# A nanobody against a DUF3489 domain

The target is a small DUF3489 domain-containing protein from Pseudomonadota. Its binding site is mostly helical, mixing hydrophobic and charged side chains, and is bordered by loops and the N-terminal tail. Every structure and binding effect here is computed, and none is measured.

The target sequence: ASPNRETKHDKVLAMLRSKQGATIAAMMKTTGWQQHSVRGFLTGVVRKRLKLDLTSEKPGKDRIYRIKVTRPLAAKT

The starting nanobody: QVQLVESGGGLVQAGGSLRLSCAASGFTSPILAMRWYRQAPGKEREWVAAITWRGGYTYYADSVKGRFTISRDNAKNTVYLQMNSLKPEDTAVYYCNVLVVRDGGGLDEYWGQGTQVTVSA

Computed backbone of the complex, before any changes:
């Protein structure tokens, strides 16, 4: 097995790190997960297990979720 | 047979440094992140640091920020904890932890057996 293979979990984290962030609907579309699984991942994994600073804001009709980027490996190259 | 083997612990004087290693083997699913925890005598196990496997993003507890550095070597499935400016308060058993991806958005969690770090005054 390849522990470095990109997963749906990694794709969601990348969306959350992006400038635009991610809505629940966008994360569901990217992963194929149901809404409760996306919400469970945000609360149970991102916030609780990974200890990431998960924030959200509602600048329009959809809530946008983001995490703060602390040490992106790509920024060093 | 998922296995995590910590090494690098020991006795060091305050102000000194140690580098912990944790080698992971036996995984059949991708690793999401690896983490370090510690448990001092009479205290609850506390989180110390985490690194995402893909991308290498790092996160630290406030008590160690600026002194400890987590890193990884994906080719060796190994995570490291460089501990500088050690204090007696850092004395604890240090545990390696891995989060492994499971279908449907879930994760499996595995722990190592721990390595003792003792910091003398």
């Amino acid at each position: 097995a390849s522990p470095n293979r990109e997963t749906k979990h990694d794709k969601v984290l990348a969306m959350l790190r992006s400038k635009q962030g991610a809505t629940i609907a966008a994360m569901m579309k990217t992963t194929g997960w149901q809404q409760h699984s996306v919400r469970g991942f945000l609360t149970g994994v991102v916030r609780k297990r990974l200890k990431l600073d998960l924030t959200s804001e509602k600048p329009g009709k959809d809530r946008i979720y983001r995490i703060k980027v602390t040490r992106p490996l790509a920024a060093k190259t | 047979q998922v296995q995590l083997v910590e090494s690098g612990g020991g006795l060091v004087q305050a102000g000194g440094s140690l580098r912990l290693s944790c080698a992971a083997s036996g995984f059949t699913s991708p690793i999401l992140a690896m983490r370090w925890y510690r448990q001092a005598p009479g205290k609850e196990r506390e989180w110390v640091a985490a690194i995402t496997w893909r991308g290498g993003y790092t996160y630290y507890a406030d008590s160690v920020k600026g002194r400890f550095t987590i890193s990884r070597d994906n080719a060796k499935n190994t995570v490291y904890l460089q501990m500088n400016s050690l204090k007696p308060e850092d004395t604890a058993v240090y545990y390696c932890n891995v989060l492994v991806v499971r279908d449907g958005g879930g994760l499996d969690e595995y722990w190592g057996q721990g390595t003792q770090v003792t910091v003398s005054a």

Numbering is sequential along each chain and follows no antibody scheme. At the start, the binder's CDR1 lies against the target's tail, CDR2 reaches target Asp10, Arg17 and Leu52, and CDR3 meets target His9, Val45 and Arg49. Each trial mutates the best design so far, the incumbent, and is compared with it.

## The CDR3 loop and the CDR2 face

Does R102K, in CDR3, strengthen or weaken the complex with the target? It is predicted to do neither. Binder Arg102 only grazes target His9, and lysine does the same. Swapping one long, positive side chain for another changes little at the edge of the site, and the starting design remains the incumbent.

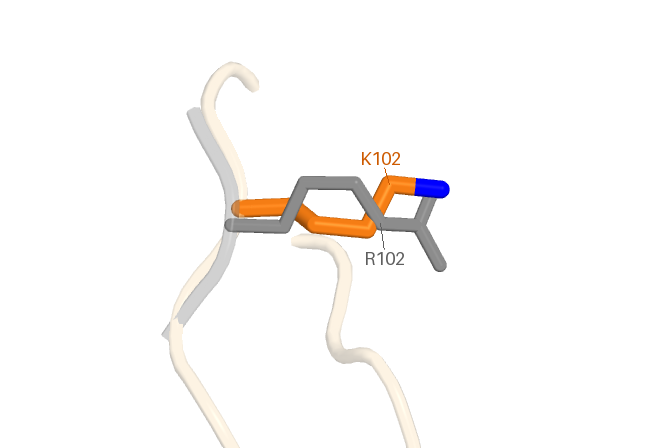
R102K in close-up, with the old side chain gray and the new one orange; target residues, blue in these views, are too distant to appear here. In every panel, a dashed line is a polar contact in that particular model; some don't hold up in repeat predictions, and the text doesn't count them.

What does G105P, further along CDR3, do to binding strength? Predicted strength increases, and the mutation is carried forward. Binder Gly105 offers only a backbone hydrogen bond to target His9. Proline keeps that bond and lays its ring against target Trp33 and Ser37, although binder Gly106 loses its own bond to His9. The added nonpolar contact probably helps, and proline may also steady a glycine-rich loop.

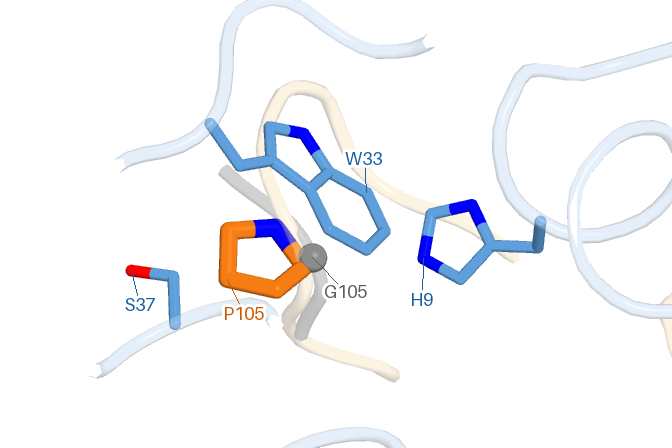
G105P beside target His9, Trp33 and Ser37.

Is the binder improved by T52W, in CDR2? It appears not; modelled binding is about the same. Binder Thr52 has no lasting contact, whereas tryptophan hydrogen-bonds to target Asp10 and covers Leu13, Ala14 and Arg17. Binder Tyr57 also gains contacts with target Leu52 and Thr70. The contacts do not explain why this brings no benefit, and threonine stays.

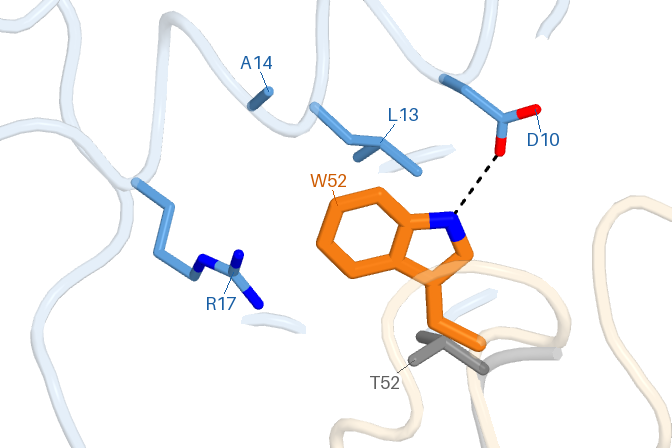
T52W with target Asp10, Leu13, Ala14 and Arg17.

Does Y59V, at the end of CDR2, tighten or loosen the complex? It is predicted to tighten it greatly, and Val59 joins the incumbent. Binder Tyr59 rests on target Leu52, while the smaller valine sits against Lys51. Elsewhere, binder Ile31 loses its packing with target Pro3, and binder Asn74 its hydrogen bond to target Asn4. The contacts alone hardly account for so large a gain. Perhaps a compact, β-branched side chain lets this face settle closer to the target.

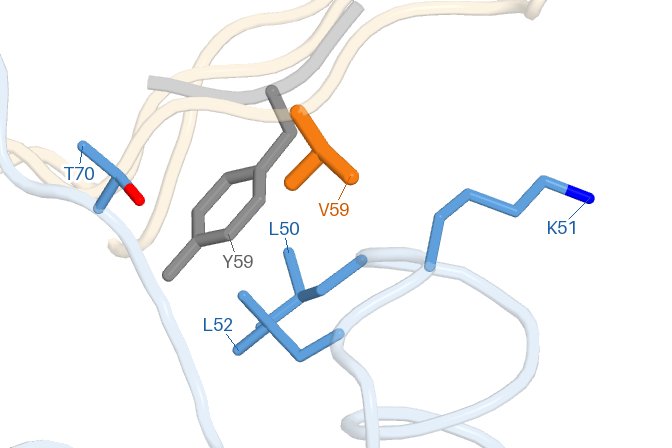
Y59V near target Leu50, Lys51, Leu52 and Thr70.

With Val59 in place, how does T52W affect binding strength? Predicted strength is again unaffected. Binder Thr52 now brushes target Leu50 and Leu52, and tryptophan once more bonds to target Asp10 and lies over Leu13, Ala14 and Arg17. The site seems to have room for the ring without rewarding it, so the incumbent stands.

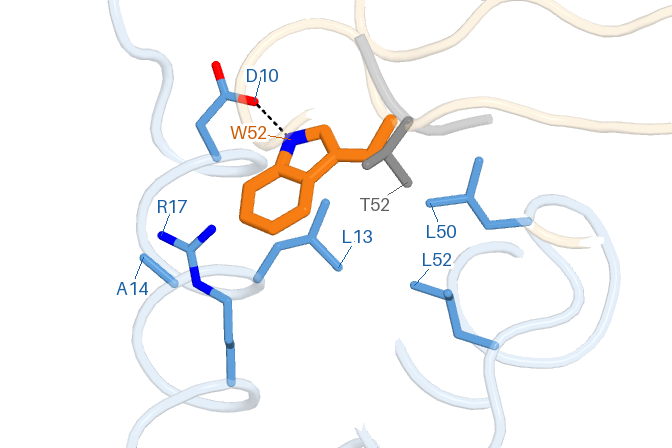
T52W among target Asp10, Leu13, Ala14, Arg17, Leu50 and Leu52.

## The N-terminal tail and the His9 patch

Does S29F, in CDR1, make a better binder? Apparently not; the prediction hardly moves. Binder Ser29 makes no regular contact, and phenylalanine only skims target Pro3. Binder Ile31 and Asn74 regain contact with the tail, while binder Gly104 loses a backbone hydrogen bond to target His9. The ring probably buries too little surface to matter, and it is not kept.

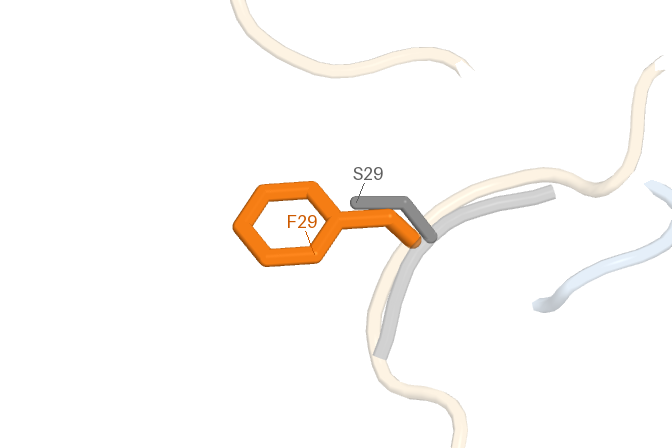
S29F, with no target residue near enough to be drawn.

Does P105L, back in CDR3, strengthen or weaken the complex? Neither, by the prediction, so proline stays. Leucine covers target Trp33 and Ser37 as proline does, though the backbone bonds from binder positions 104 and 105 to target His9 disappear. This suggests that nonpolar contact with the patch matters more than proline's rigidity or those particular bonds.

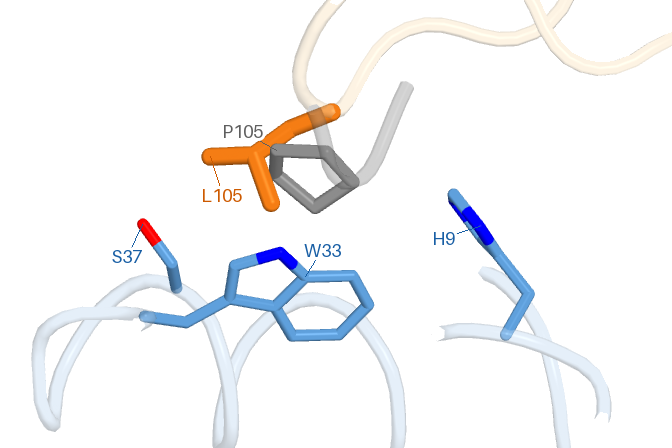
P105L against target His9, Trp33 and Ser37.

What is the impact of R54W, in CDR2? Expected binding strength is unchanged. Binder Arg54 lies along target Glu6 and Asp10, an acidic pair that suits its charge. Tryptophan covers the same pair and extends to Asn4 and Arg5. Its broader surface may make up for the missing charge, but the incumbent keeps arginine.

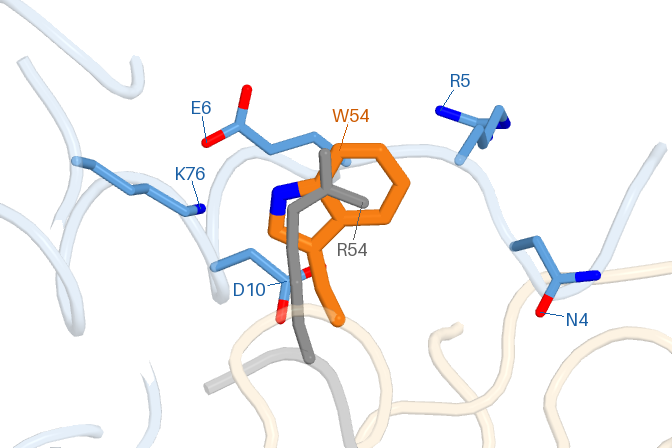
R54W near target Asn4, Arg5, Glu6 and Asp10.

Is the binder improved by P30Y/P105L, which pairs CDR1 with CDR3? It appears not; predicted binding worsens, and the pair is dropped. Binder Pro30 touches target Thr7, while tyrosine spreads over Ser2, Pro3 and Arg5 as well. Leu105 again meets target Trp33 and Ser37 without the nearby backbone bonds to His9. Since P105L alone is neutral, suspicion falls on Tyr30, or on the combination. Proline may hold CDR1 in a shape that extra contact with the tail cannot replace.

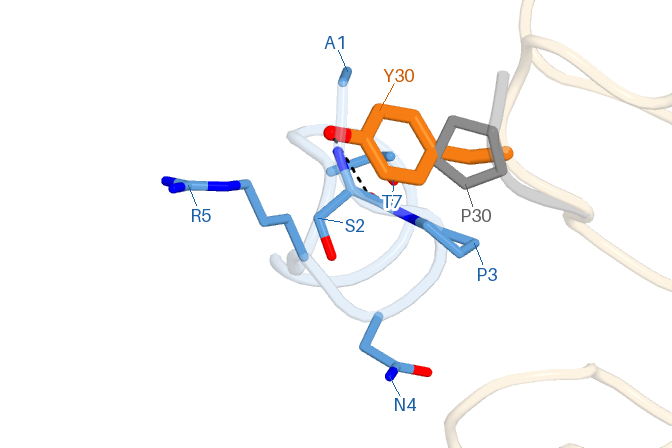
P30Y along the target's tail, including Ser2, Pro3, Arg5 and Thr7.

Does R54S/P105G, in CDR2 and CDR3, strengthen or weaken the complex? It weakens the modelled complex greatly and is set aside. Binder Ser54 still reaches target Asp10 but falls short of Glu6. Gly105 keeps its backbone bond to target His9 but leaves Trp33 and Ser37 uncovered, and binder Gly104 loses its bond to His9. Undoing the earlier proline gain probably contributes, though this trial cannot divide the loss between the mutations.

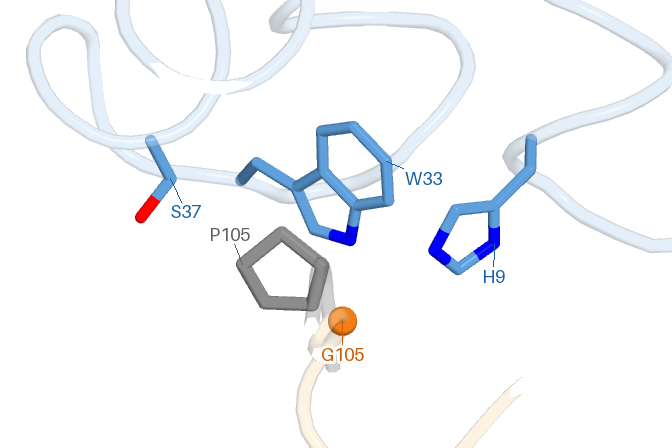
P105G, with target His9, Trp33 and Ser37.

## Around target Arg49 and Arg17

How does F27W/R35H, both in CDR1, affect binding strength? Predicted strength decreases, and neither mutation is kept. Binder Phe27 makes no stable contact, whereas tryptophan reaches target Pro3. Binder Arg35 hydrogen-bonds to the backbone of target Arg49, despite the nearness of their positive charges. Histidine keeps that bond and eases the charge conflict, and binder Ile31 and Leu32 gain packing with target Pro3 and Leu50, respectively. These contacts do not explain the decline, and neither mutation can be singled out.

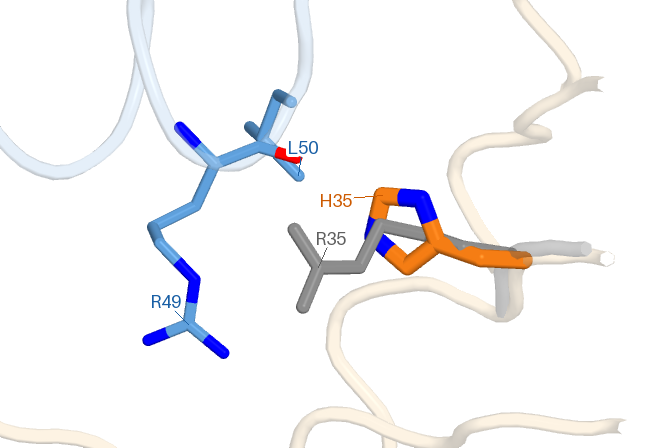
R35H beside target Arg49 and Leu50.

Does R35Y on its own improve the binder? It appears not; predicted binding is much worse, so arginine stays. Tyrosine also keeps the bond to the target Arg49 backbone and removes the like charge, and it leans on that residue too. Binder Gly104 loses its bond to target His9, but that also happens in neutral trials. The contacts leave the loss unexplained. One possibility, consistent with the histidine trial, is that a long, flexible side chain fits here better than a rigid ring.

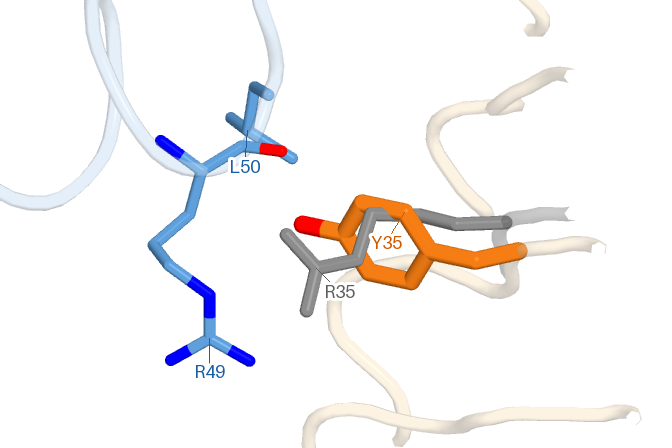
R35Y beside target Arg49 and Leu50.

Does Y57M/L107V, in CDR2 and CDR3, tighten or loosen the complex? It is predicted to tighten it, and both mutations enter the incumbent. Binder Tyr57 lies against target Arg17, Val69 and Arg71, hydrogen-bonding to the last. Methionine keeps Arg17 but turns toward the hydrophobic group of target Leu13, Leu52 and Ile67, which plausibly suits a flexible, nonpolar chain. Binder Val107 retains leucine's contact with target Val45 and adds Arg49, while binder Gly106 regains its bond to target His9. Either mutation, or both, may supply the gain.

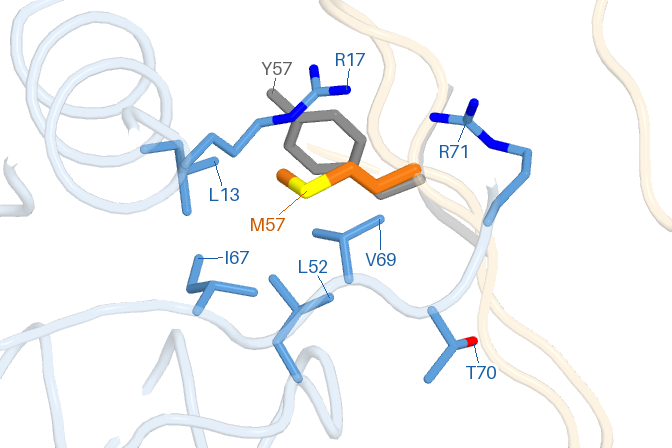
Y57M among target Leu13, Arg17, Leu52, Ile67, Val69 and Arg71.

What does G55E, in CDR2, do to binding strength? It leaves predicted strength about where it is. The backbone hydrogen bond from binder Gly55 to target Arg17 gives way to a salt bridge with the same residue, and binder Val59 loses a contact it has by now made with target Leu52. Salt bridges near the surface often barely repay the cost of shedding water, which may apply here. Glycine is retained.

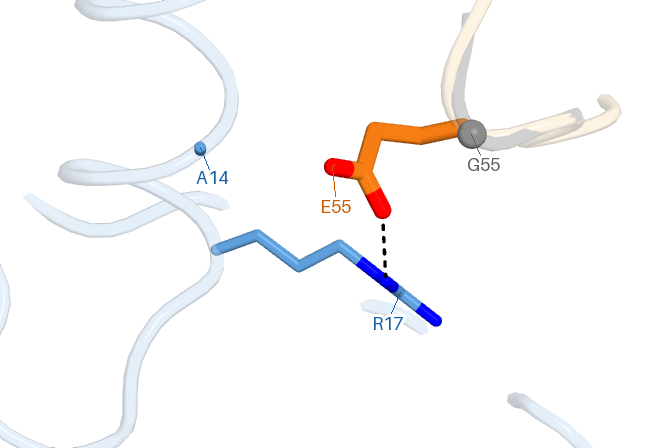
G55E facing target Ala14 and Arg17.

## The CDR1 and CDR3 loops

Is the binder improved by T28D, in CDR1? It appears not; the computed outcome is much the same. Binder Thr28 and its aspartate replacement each just brush target Ala1. A charge at the tip of the tail seems to find no firm partner, and the incumbent is unchanged.

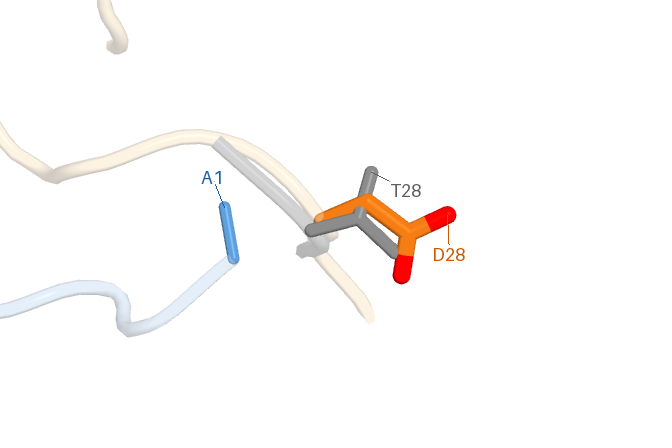
T28D near target Ala1.

Does L99A/P105I, both in CDR3, strengthen or weaken the complex? It is predicted to weaken it sharply, and the pair is discarded. Binder Leu99 presses against target Arg49, which alanine is too short to reach. Ile105 keeps proline's contacts and adds target Gly40 and Phe41. Binder Leu32 and Val107 gain contacts too, while Gly104 loses its bond to target His9. Lost packing at position 99 is a plausible cause, since position 105 tolerates leucine, but branched isoleucine could also strain the loop. Neither mutation is tested alone.

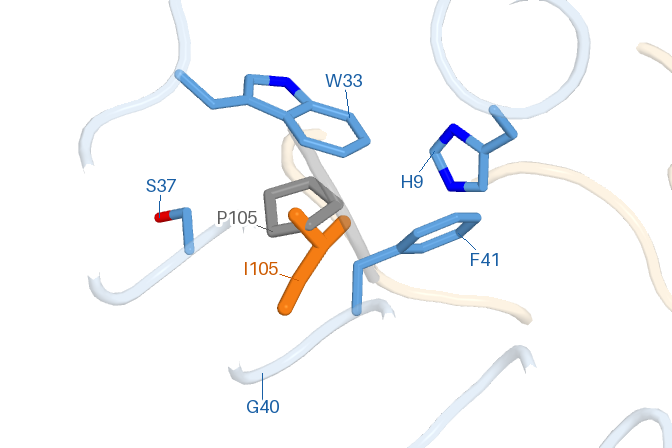
P105I with target His9, Trp33, Ser37, Gly40 and Phe41.

What is the impact of F27D/R102N, in CDR1 and CDR3? Modelled binding strength is unaffected, and the incumbent stands. Neither phenylalanine nor aspartate at binder position 27 holds on to the target, and Asn102 grazes target His9 just as arginine does. Both positions seem too peripheral for this shift in charge to count.

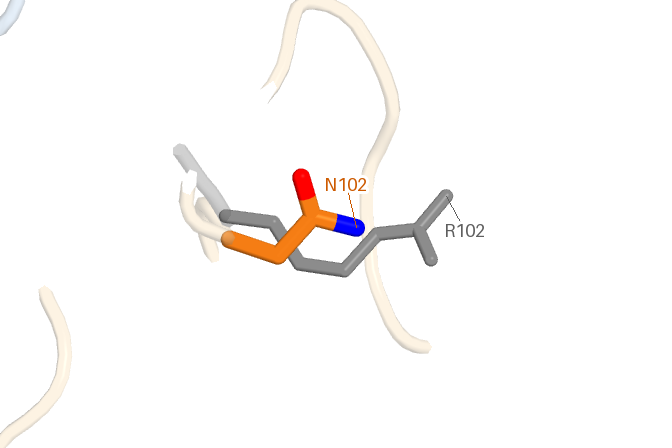
R102N, with no target residue close enough to be shown.

Does L32T, in CDR1, make a better binder? Apparently not; predicted binding holds level, and leucine stays. Binder Leu32 lightly touches target His9, Asp10, Leu13, Val45 and Leu50. Threonine concentrates on His9, sitting against it and forming a hydrogen bond. Binder Thr52 gains contact with target Leu13 and binder Pro105 with target Phe41, but the backbones of Pro105 and Gly106 let go of His9. The gains and losses may simply cancel.

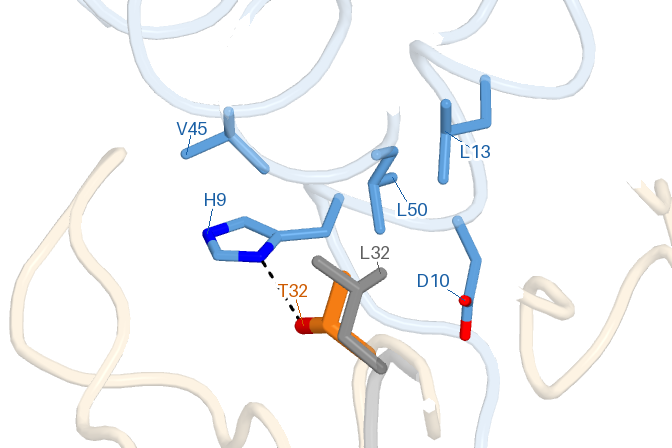
L32T among target His9, Asp10, Leu13, Val45 and Leu50.

## What the target wants

The best design overall carries Y57M/Y59V/G105P/L107V. It is predicted to bind far better than the starting nanobody, and its interface is modelled with confidence.

Its sequence: QVQLVESGGGLVQAGGSLRLSCAASGFTSPILAMRWYRQAPGKEREWVAAITWRGGMTVYADSVKGRFTISRDNAKNTVYLQMNSLKPEDTAVYYCNVLVVRDGPGVDEYWGQGTQVTVSA

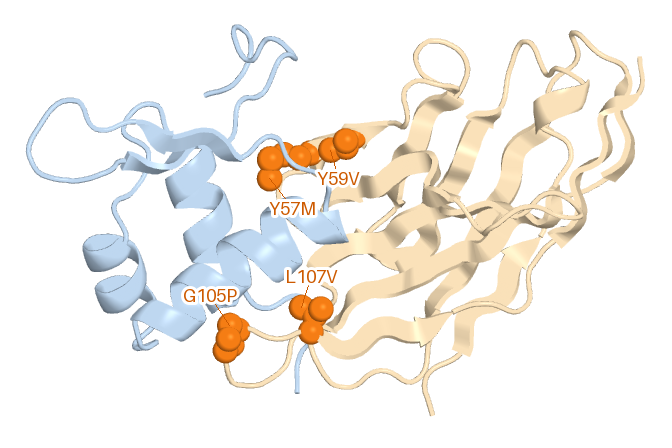
The final complex, with the target pale blue, the binder pale orange and the side chains that differ from the start as orange spheres.

The predictions favor well-fitted nonpolar side chains at a few binder positions. A compact valine at 59, against target Lys51 and Leu52, gives the largest gain. Position 105 does well with proline or leucine over target Trp33 and Ser37, while the surrounding CDR3 backbone hydrogen-bonds to target His9 in the best design. Methionine at 57, reaching target Leu13, Leu52 and Ile67, and valine at 107, against target Val45 and Arg49, are favored as a pair.

The predictions also favor keeping binder Arg35, bonded to the backbone of target Arg49. With less certainty, they support Leu99 against that same residue, Pro30 against the tail, and a large side chain at 54 over target Glu6 and Asp10. In the final model, binder Glu109 also forms a salt bridge with target Arg49, and framework Trp47 rests on target Lys51, though no trial tests either.

The clearest things to avoid are tyrosine at binder positions 35 and 59 and bare glycine at 105. Designs with tyrosine at 30, histidine at 35, serine at 54 or alanine at 99 also fare worse, though each carries another mutation. The changes tried at 28, 29 and 102, a tryptophan at 52, and new polar bonds from 32 or 55 bring no predicted benefit. On this target, added contact alone is a poor guide to a better design.